Biochemist: The target is a tetratricopeptide repeat protein from Nitrospirota, possibly one domain of it: MPNPRIEPLKKVLAIDPNDDVAWFGLGKAYMDDGNFEEAAKSLRQCVTVKPTYSAAYFALAQSLQKLNRLDECRTVCATGIDVSTKNGDAMVTKNLETLKLALGS

The starting binder is this nanobody: EVQLVESGGGLVQAGGFLRLSCELRGSVSDNSIVAWFRQAPGKEREFVAGMARGINYAEFVKGRFTISRDNAKSTVYLQMSSLKPEDTAIYFCARVDFIYGSSGLYVFFYWGRGTQVTVSS

Predicted complex (target, then binder):
């Protein structure tokens, strides 16, 4: 069954394509459905409209890992570590570092 | 308990203008996202104009329509000008609430019944 959050979130984004919270919510809803391709697209929009959105970098990296897009995943981890460190989001930094190590770069 | 009532539609010649009104009835947050959508025969409902953190318009609107809001009257307006036959549609007012649940962010839409706009050549 499709996640019931997806269609309403898409309509909100038609109204306001700069809503970082809605892009993040849409990405998480796609991840919950296992649709990592659409999750990655949504989460890239999230960090495009809000480059300081620490949690979005981790969710994006997780989605790229699931898609086996590992070079992109490594790039997102590096950026996300820098962003989350500057924000003081220590748990996000730790999660991204753990994911980066798991990739064996 | 939330109800939206659109009015102001009608028949107008191409190049003309109309002002649509949407009365927001019921007690919910006044900081909700509000928008106009439209649906032409045989087509999907499409975004026209919205007020969220800022004001946004669909590309096809470009300068012809203006959305505004009067919170004292609990009313949202769509001022339409330079109307074209392709603007013929039922126009719907929408209000959007964000609700955080245990499974994440939920979005709920409240829709009006719509008002018909017909633009003749």
């Amino acid at each position: 069954m499709p996640n019931p959050r997806i269609e309403p979130l898409k309509k909100v984004l038609a109204i306001d394509p700069n809503d970082d919270v809605a892009w993040f919510g849409l990405g998480k809803a796609y991840m919950d459905d296992g649709n990592f391709e659409e999750a990655a697209k949504s989460l890239r929009q999230c960090v495009t409209v809000k480059p300081t959105y620490s949690a979005a970098y981790f969710a994006l990296a997780q989605s790229l890992q699931k898609l086996n897009r590992l070079d992109e995943c490594r790039t997102v981890c590096a950026t996300g570590i820098d962003v989350s460190t500057k924000n003081g989001d220590a748990m996000v930094t730790k999660n991204l570092e753990t994911l980066k190590l798991a990739l064996g770069s | 308990e939330v109800q939206l009532v659109e009015s102001g539609g009608g028949l107008v010649q191409a190049g003309g203008f109309l002002r649509l009104s949407c009365e927001l009835r019921g007690s919910v947050s006044d900081n909700s996202i509000v928008a106009w959508f439209r649906q032409a025969p045989g087509k999907e409902r499409e975004f026209v104009a919205g007020m969220a953190r800022g004001i946004n318009y669909a590309e096809f609107v470009k300068g012809r329509f203006t959305i505004s809001r009067d919170n004292a009257k609990s009313t949202v307006y769509l001022q339409m000008s330079s109307l074209k036959p392709e603007d013929t549609a039922i126009y719907f007012c929408a209000r959007v609430d964000f609700i955080y649940g245990s499974s994440g962010l939920y979005v709920f839409f409240y829709w009006g019944r719509g008002t018909q706009v017909t633009v003749s050549s």

Where do they meet?

Structural biologist: The nanobody covers a mostly helical patch, where target P8, L9, V12, I15 and V21 offer nonpolar surface alongside charged R5, K11, D16, D19 and D20. Numbering is sequential along each chain, without an antibody scheme. All structures and effects on binding are computed, not measured.

Biochemist: With that nanobody as the template, what does F109W do?

Structural biologist: F109, in CDR3, lies against target P8, K11, V12 and I15. With tryptophan, the modelled interface deteriorates sharply, and no reliable pose emerges. The larger ring may fit this helical face poorly.

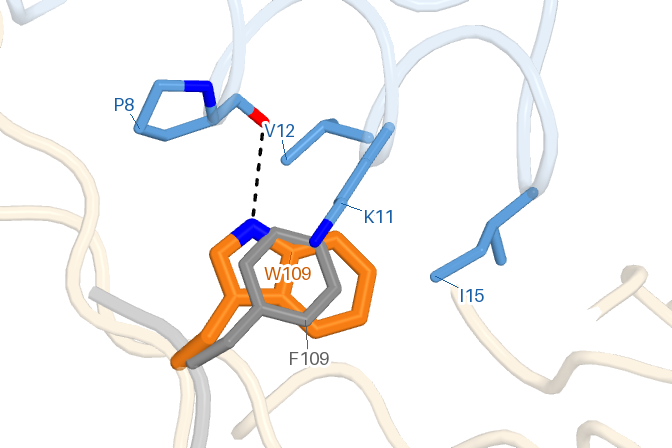
F109W, with the old side chain gray, the new one orange, and target P8, K11, V12 and I15 blue. In every panel, a dashed line is a polar contact in that particular model; the discussion ignores those that don't recur across predictions.

Biochemist: And G50R, in CDR2?

Structural biologist: G50 only grazes target I15. The modelled interface deteriorates greatly, leaving the binder's placement uncertain. There is probably too little room for a long, charged side chain.

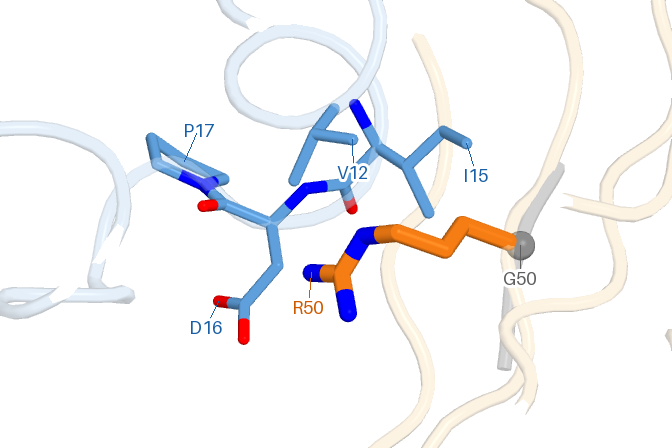
G50R laid onto the template's pose, near target V12, I15, D16 and P17.

Biochemist: What about S103D, in CDR3?

Structural biologist: S103 hydrogen-bonds to target R5 through its backbone. The modelled interface is essentially unchanged. Aspartate keeps that bond, and extra packing elsewhere, on target K11, V12 and D19, brings no evident benefit.

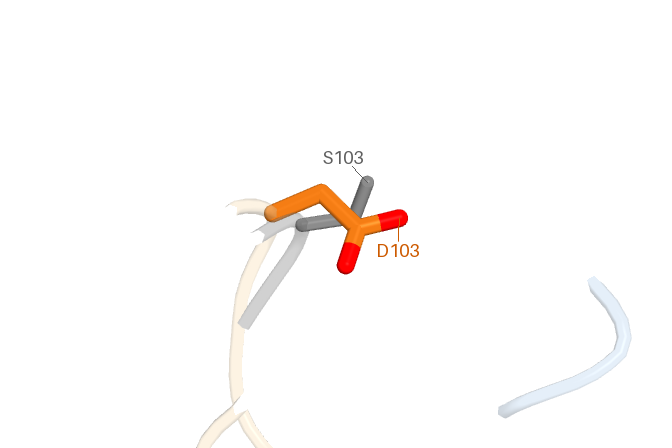
S103D, with no target residue close enough to draw.

Biochemist: Suppose R53Y and V96L come together?

Structural biologist: R53, in CDR2, forms salt bridges with target D19 and D20, while V96, in CDR3, brushes target V12 and I15. The modelled interface deteriorates severely, with no dependable pose. Tyrosine cannot replace the charge pairing, but leucine may share the blame.

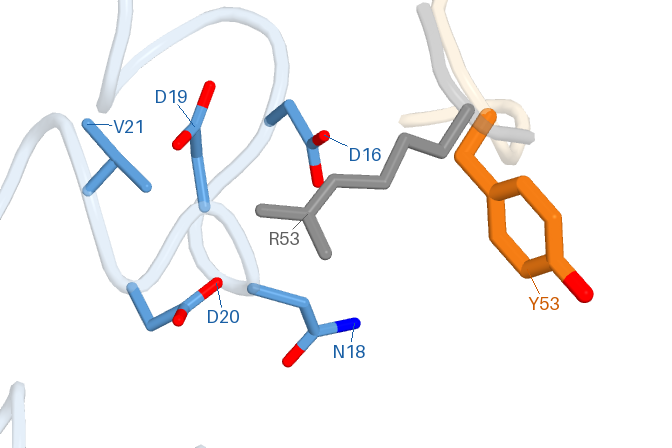
R53Y beside target D16, N18, D19, D20 and V21.

Biochemist: And R53N with N56P?

Structural biologist: Besides R53's salt bridges, this involves the hydrogen bond from CDR2's N56 to the backbone of target I15. Here the modelled interface deteriorates heavily, and the pose is unresolved. Asparagine lacks the charge and proline cannot donate a hydrogen bond, so either could be responsible.

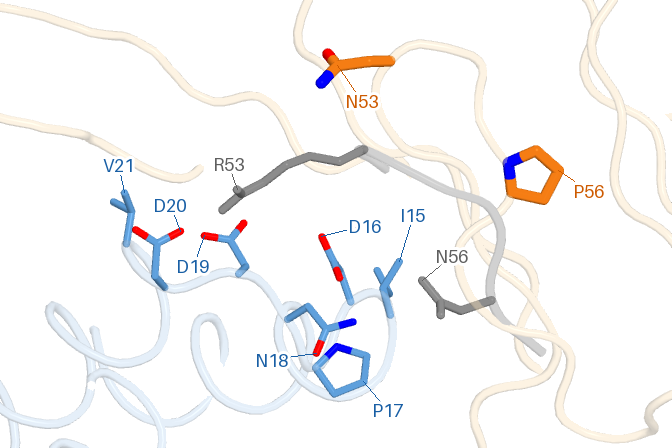
R53N and N56P laid onto the template's pose, along target I15 through V21.

Biochemist: How does S103G fare?

Structural biologist: Serine's contact is that backbone bond to target R5. The modelled interface holds steady. Glycine makes the bond too, as aspartate does, suggesting that the side chain matters little. The template keeps serine.

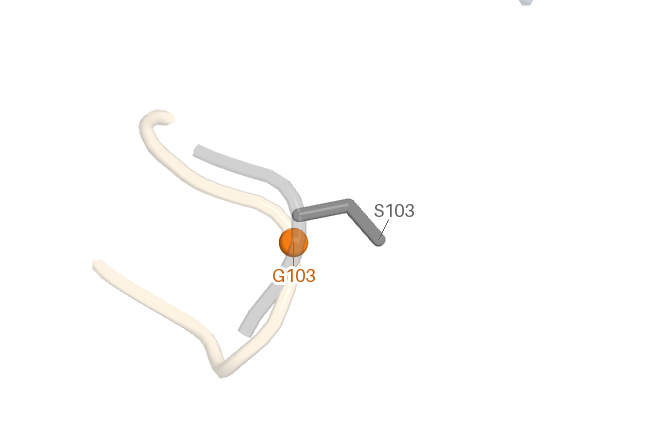
S103G, with no target residue within drawing range.

Biochemist: What happens with V107S, in CDR3?

Structural biologist: V107 nestles against target P8, L9 and V12. The mutation makes the modelled interface deteriorate steeply. No convincing pose remains, perhaps because a hydroxyl is costly to bury against nonpolar residues.

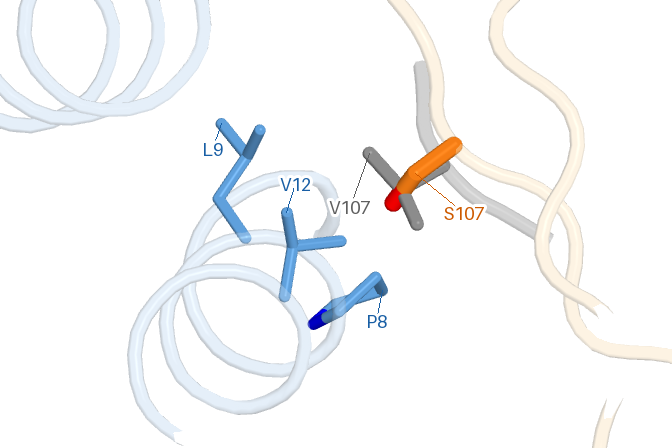
V107S facing target P8, L9 and V12.

Biochemist: And A35Y, in CDR1?

Structural biologist: A35 rests on target I15. The modelled interface deteriorates, and the binder cannot be placed confidently. A ring probably crowds a space suited to a methyl group.

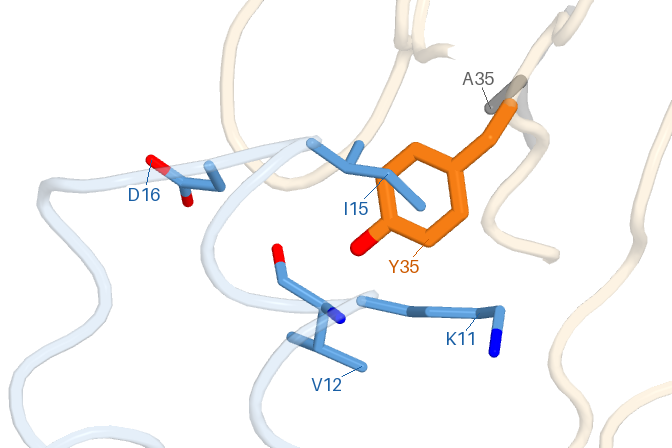
A35Y laid onto the template's pose, near target K11, V12, I15 and D16.

Biochemist: What does F109S give?

Structural biologist: It removes the ring spanning target P8, K11, V12 and I15. The modelled interface deteriorates drastically, without a trustworthy pose. Serine is presumably too small and polar to cover that surface.

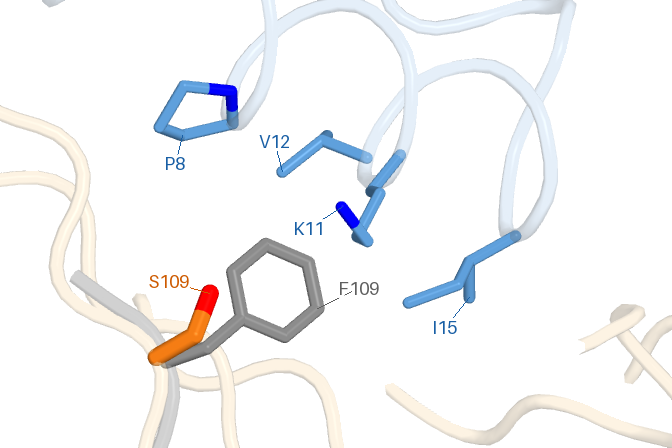
F109S laid onto the template's pose, against target P8, K11, V12 and I15.

Biochemist: How about A35M?

Structural biologist: This again replaces the methyl touching target I15. The modelled interface deteriorates badly, and the pose is uncertain. With flexible methionine failing as well as tyrosine, limited space is the likely explanation.

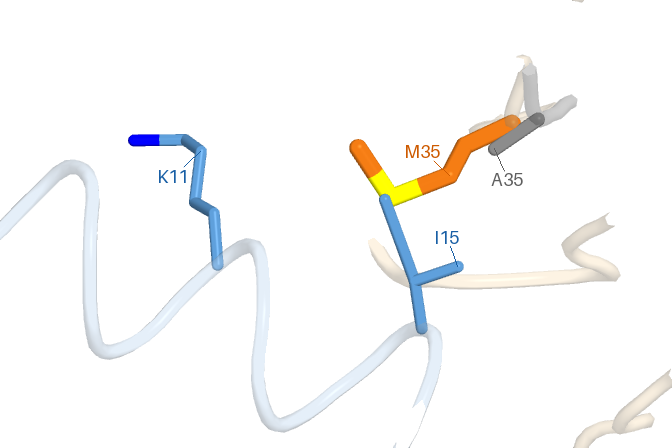
A35M laid onto the template's pose, near target K11 and I15.

Biochemist: And G101R, in CDR3?

Structural biologist: G101 has no consistent contact with the target. The modelled interface improves, and this variant becomes the template. Arginine finds no steady partner either, but binder V96 now meets target V12, and binder F98 reaches target D19 and V21. The effect may be indirect, through the loop's shape.

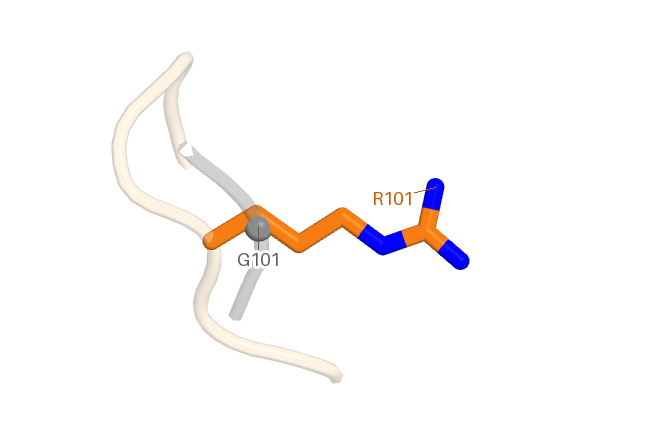
G101R, with no target residue near enough to show.

Biochemist: What about Y106D together with F109W?

Structural biologist: Y106, in CDR3, leans on target R5, and F109 covers target P8, K11, V12 and I15. With both replaced, the modelled interface deteriorates sharply. Tryptophan retains those contacts and aspartate forms a salt bridge with target R5, but binder R101 sits near that same positive charge, and binder F47 loses target A14. F109W is damaging alone, so Y106D's own effect is unclear.

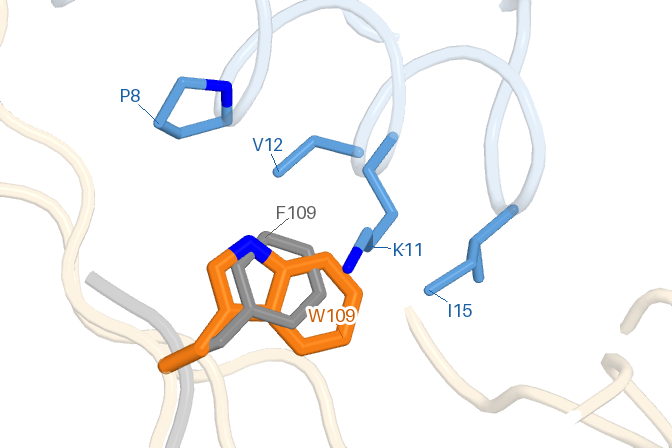
F109W in the double variant, with target P8, K11, V12 and I15.

Biochemist: What does F98M do?

Structural biologist: In this template, CDR3's F98 touches target V12, D19 and V21. The modelled interface stays about level, and the mutation is not kept. Methionine contacts target A22 instead, so the ring seems dispensable.

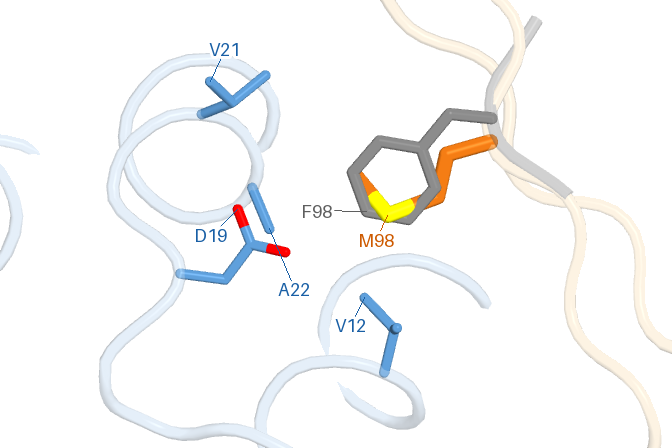
F98M among target V12, D19, V21 and A22.

Biochemist: And F98W?

Structural biologist: Starting from the same contacts with target V12, D19 and V21, the modelled interface deteriorates. Tryptophan trades target V21 for A22, while binder V96 loses target V12 and binder L105 loses target G25. Its bulk may displace neighboring parts of the loop.

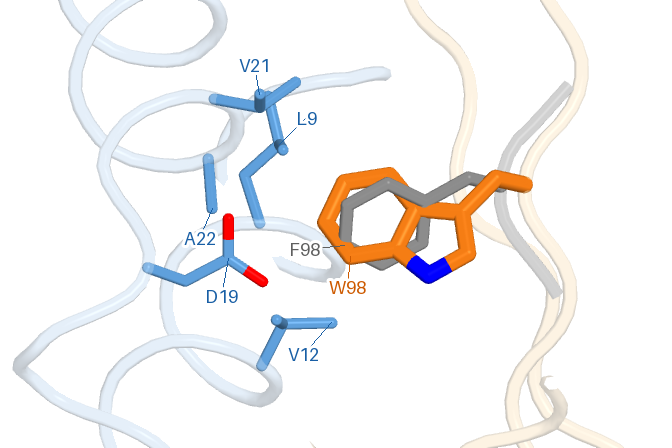
F98W among target L9, V12, D19, V21 and A22.

Biochemist: How does V34L, in CDR1, compare?

Structural biologist: V34 makes only glancing contact with target I15. There is no appreciable change in the modelled interface, and valine stays. Leucine has no steady target contact. Binder R53 loses a salt bridge to target D16, and binder V96 leaves target V12, apparently at little cost.

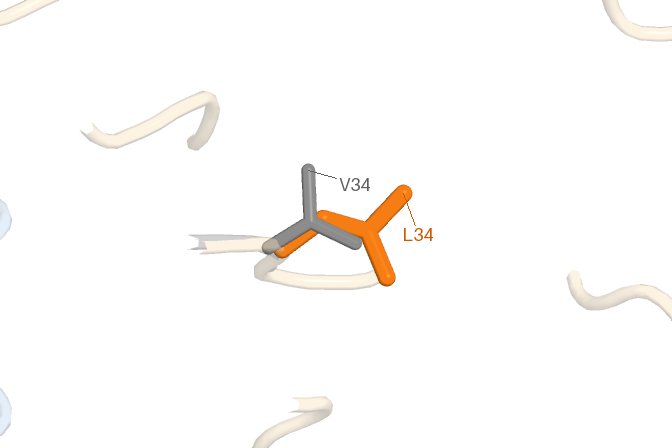
V34L, with no target residue close enough to appear.

Biochemist: What about V107A?

Structural biologist: Valine sits against target P8, L9 and V12. With alanine the modelled interface improves, so V107A joins G101R in the template. Alanine touches only target P8, and binder V96 and F98 also lose packing, so the contacts don't explain the gain. Given serine's result, the position seems to favor something both small and nonpolar.

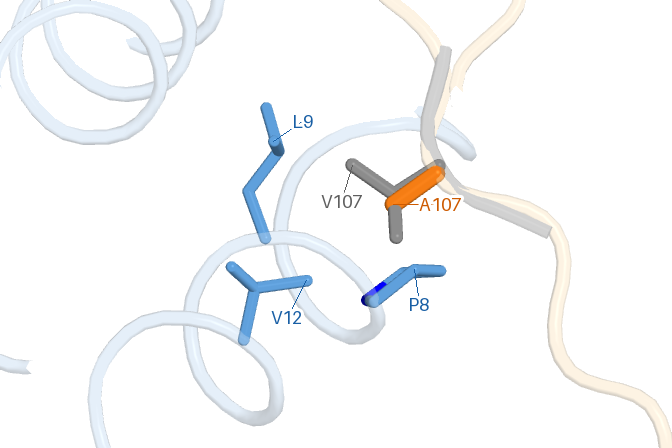
V107A facing target P8, L9 and V12.

Biochemist: And Y100F with F109Q?

Structural biologist: Y100, in CDR3, now just skims target V21, while F109 still covers target P8, K11, V12 and I15. The modelled interface deteriorates greatly, and no pose is reliable. Earlier results at 109 make polar glutamine the likelier cause, though Y100F is not tested alone.

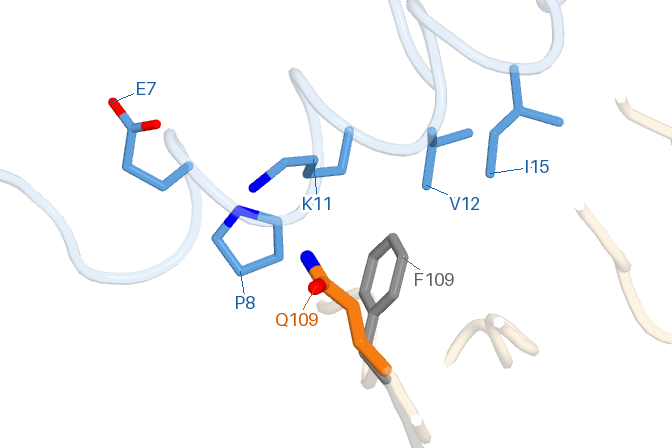
F109Q near target E7, P8, K11, V12 and I15.

Biochemist: What comes of F98M with G104E?

Structural biologist: F98 now rests on target V12, and G104, also in CDR3, scarcely reaches target R5. The modelled interface improves, and both mutations enter the template. Methionine keeps the V12 contact. Glutamate lies against target R5 and forms a salt bridge with it, despite nearby target D32. The backbone bond to R5 shifts from binder S103 to L105. The salt bridge plausibly helps, since F98M alone changes little, but that comparison uses an earlier template.

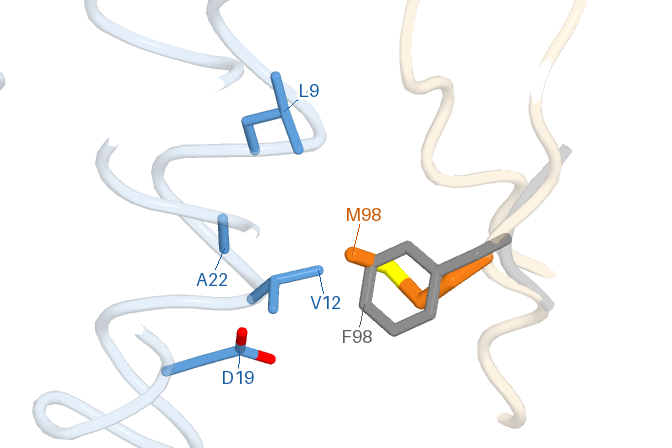
F98M in the double variant, near target L9, V12, D19 and A22.

Biochemist: And L105N, in CDR3?

Structural biologist: Besides its backbone bond to target R5, L105 presses on target L9 and V21. The modelled interface deteriorates severely. Asparagine keeps that bond, hydrogen-bonds to the backbone of target V21 and touches target G25, but leucine's packing and binder E104's salt bridge disappear. The new polar contact apparently cannot make up for them.

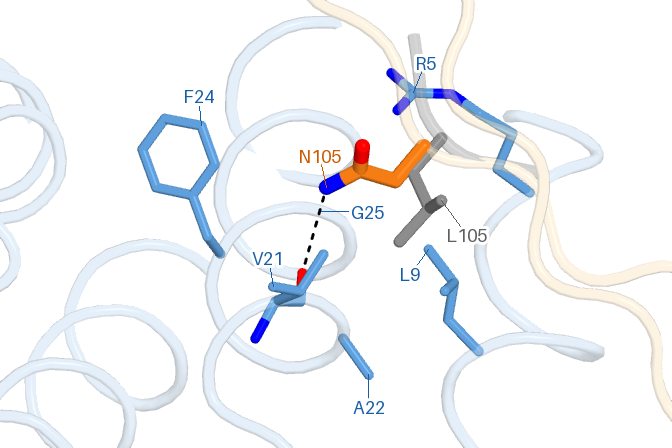
L105N among target R5, L9, V21, A22, F24 and G25.

Biochemist: Which design comes out best overall?

Structural biologist: The one carrying F98M, G101R, G104E and V107A. Its modelled interface improves greatly over the start and is confidently predicted. Its sequence is: EVQLVESGGGLVQAGGFLRLSCELRGSVSDNSIVAWFRQAPGKEREFVAGMARGINYAEFVKGRFTISRDNAKSTVYLQMSSLKPEDTAIYFCARVDMIYRSSELYAFFYWGRGTQVTVSS

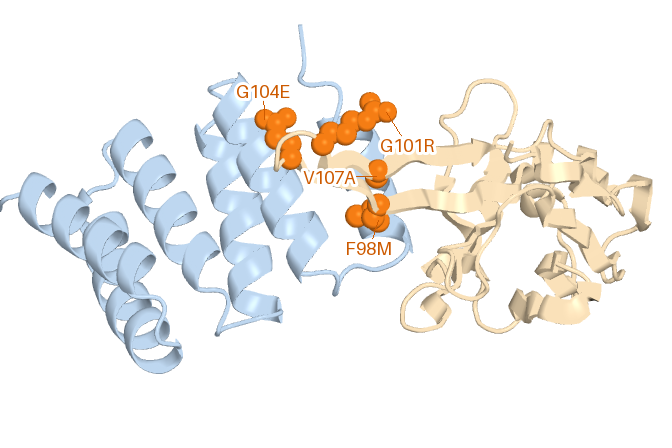
The final complex, with the target pale blue, the binder pale orange, and F98M, G101R, G104E and V107A as orange spheres.

Biochemist: So what does this target want from a binder?

Structural biologist: The predictions favor closely fitted nonpolar contacts: phenylalanine at 109 over target P8, K11, V12 and I15, leucine at 105 on target L9 and V21, alanine at 107 on target P8, and methionine or phenylalanine at 98 on target V12. Binder I33, A35, F37 and F47 surround target I15, and positions 35 and 50 do best left small.

Among polar contacts, the favored design pairs binder R53 with target D20, binder E104 with target R5, and binder N56 with the backbone of target I15. Arginine at 101 seems to help indirectly, while 103 tolerates change. The predictions argue against bulk at 35 or 50, tryptophan at 98 or 109, and polar side chains at 105, 107 or 109.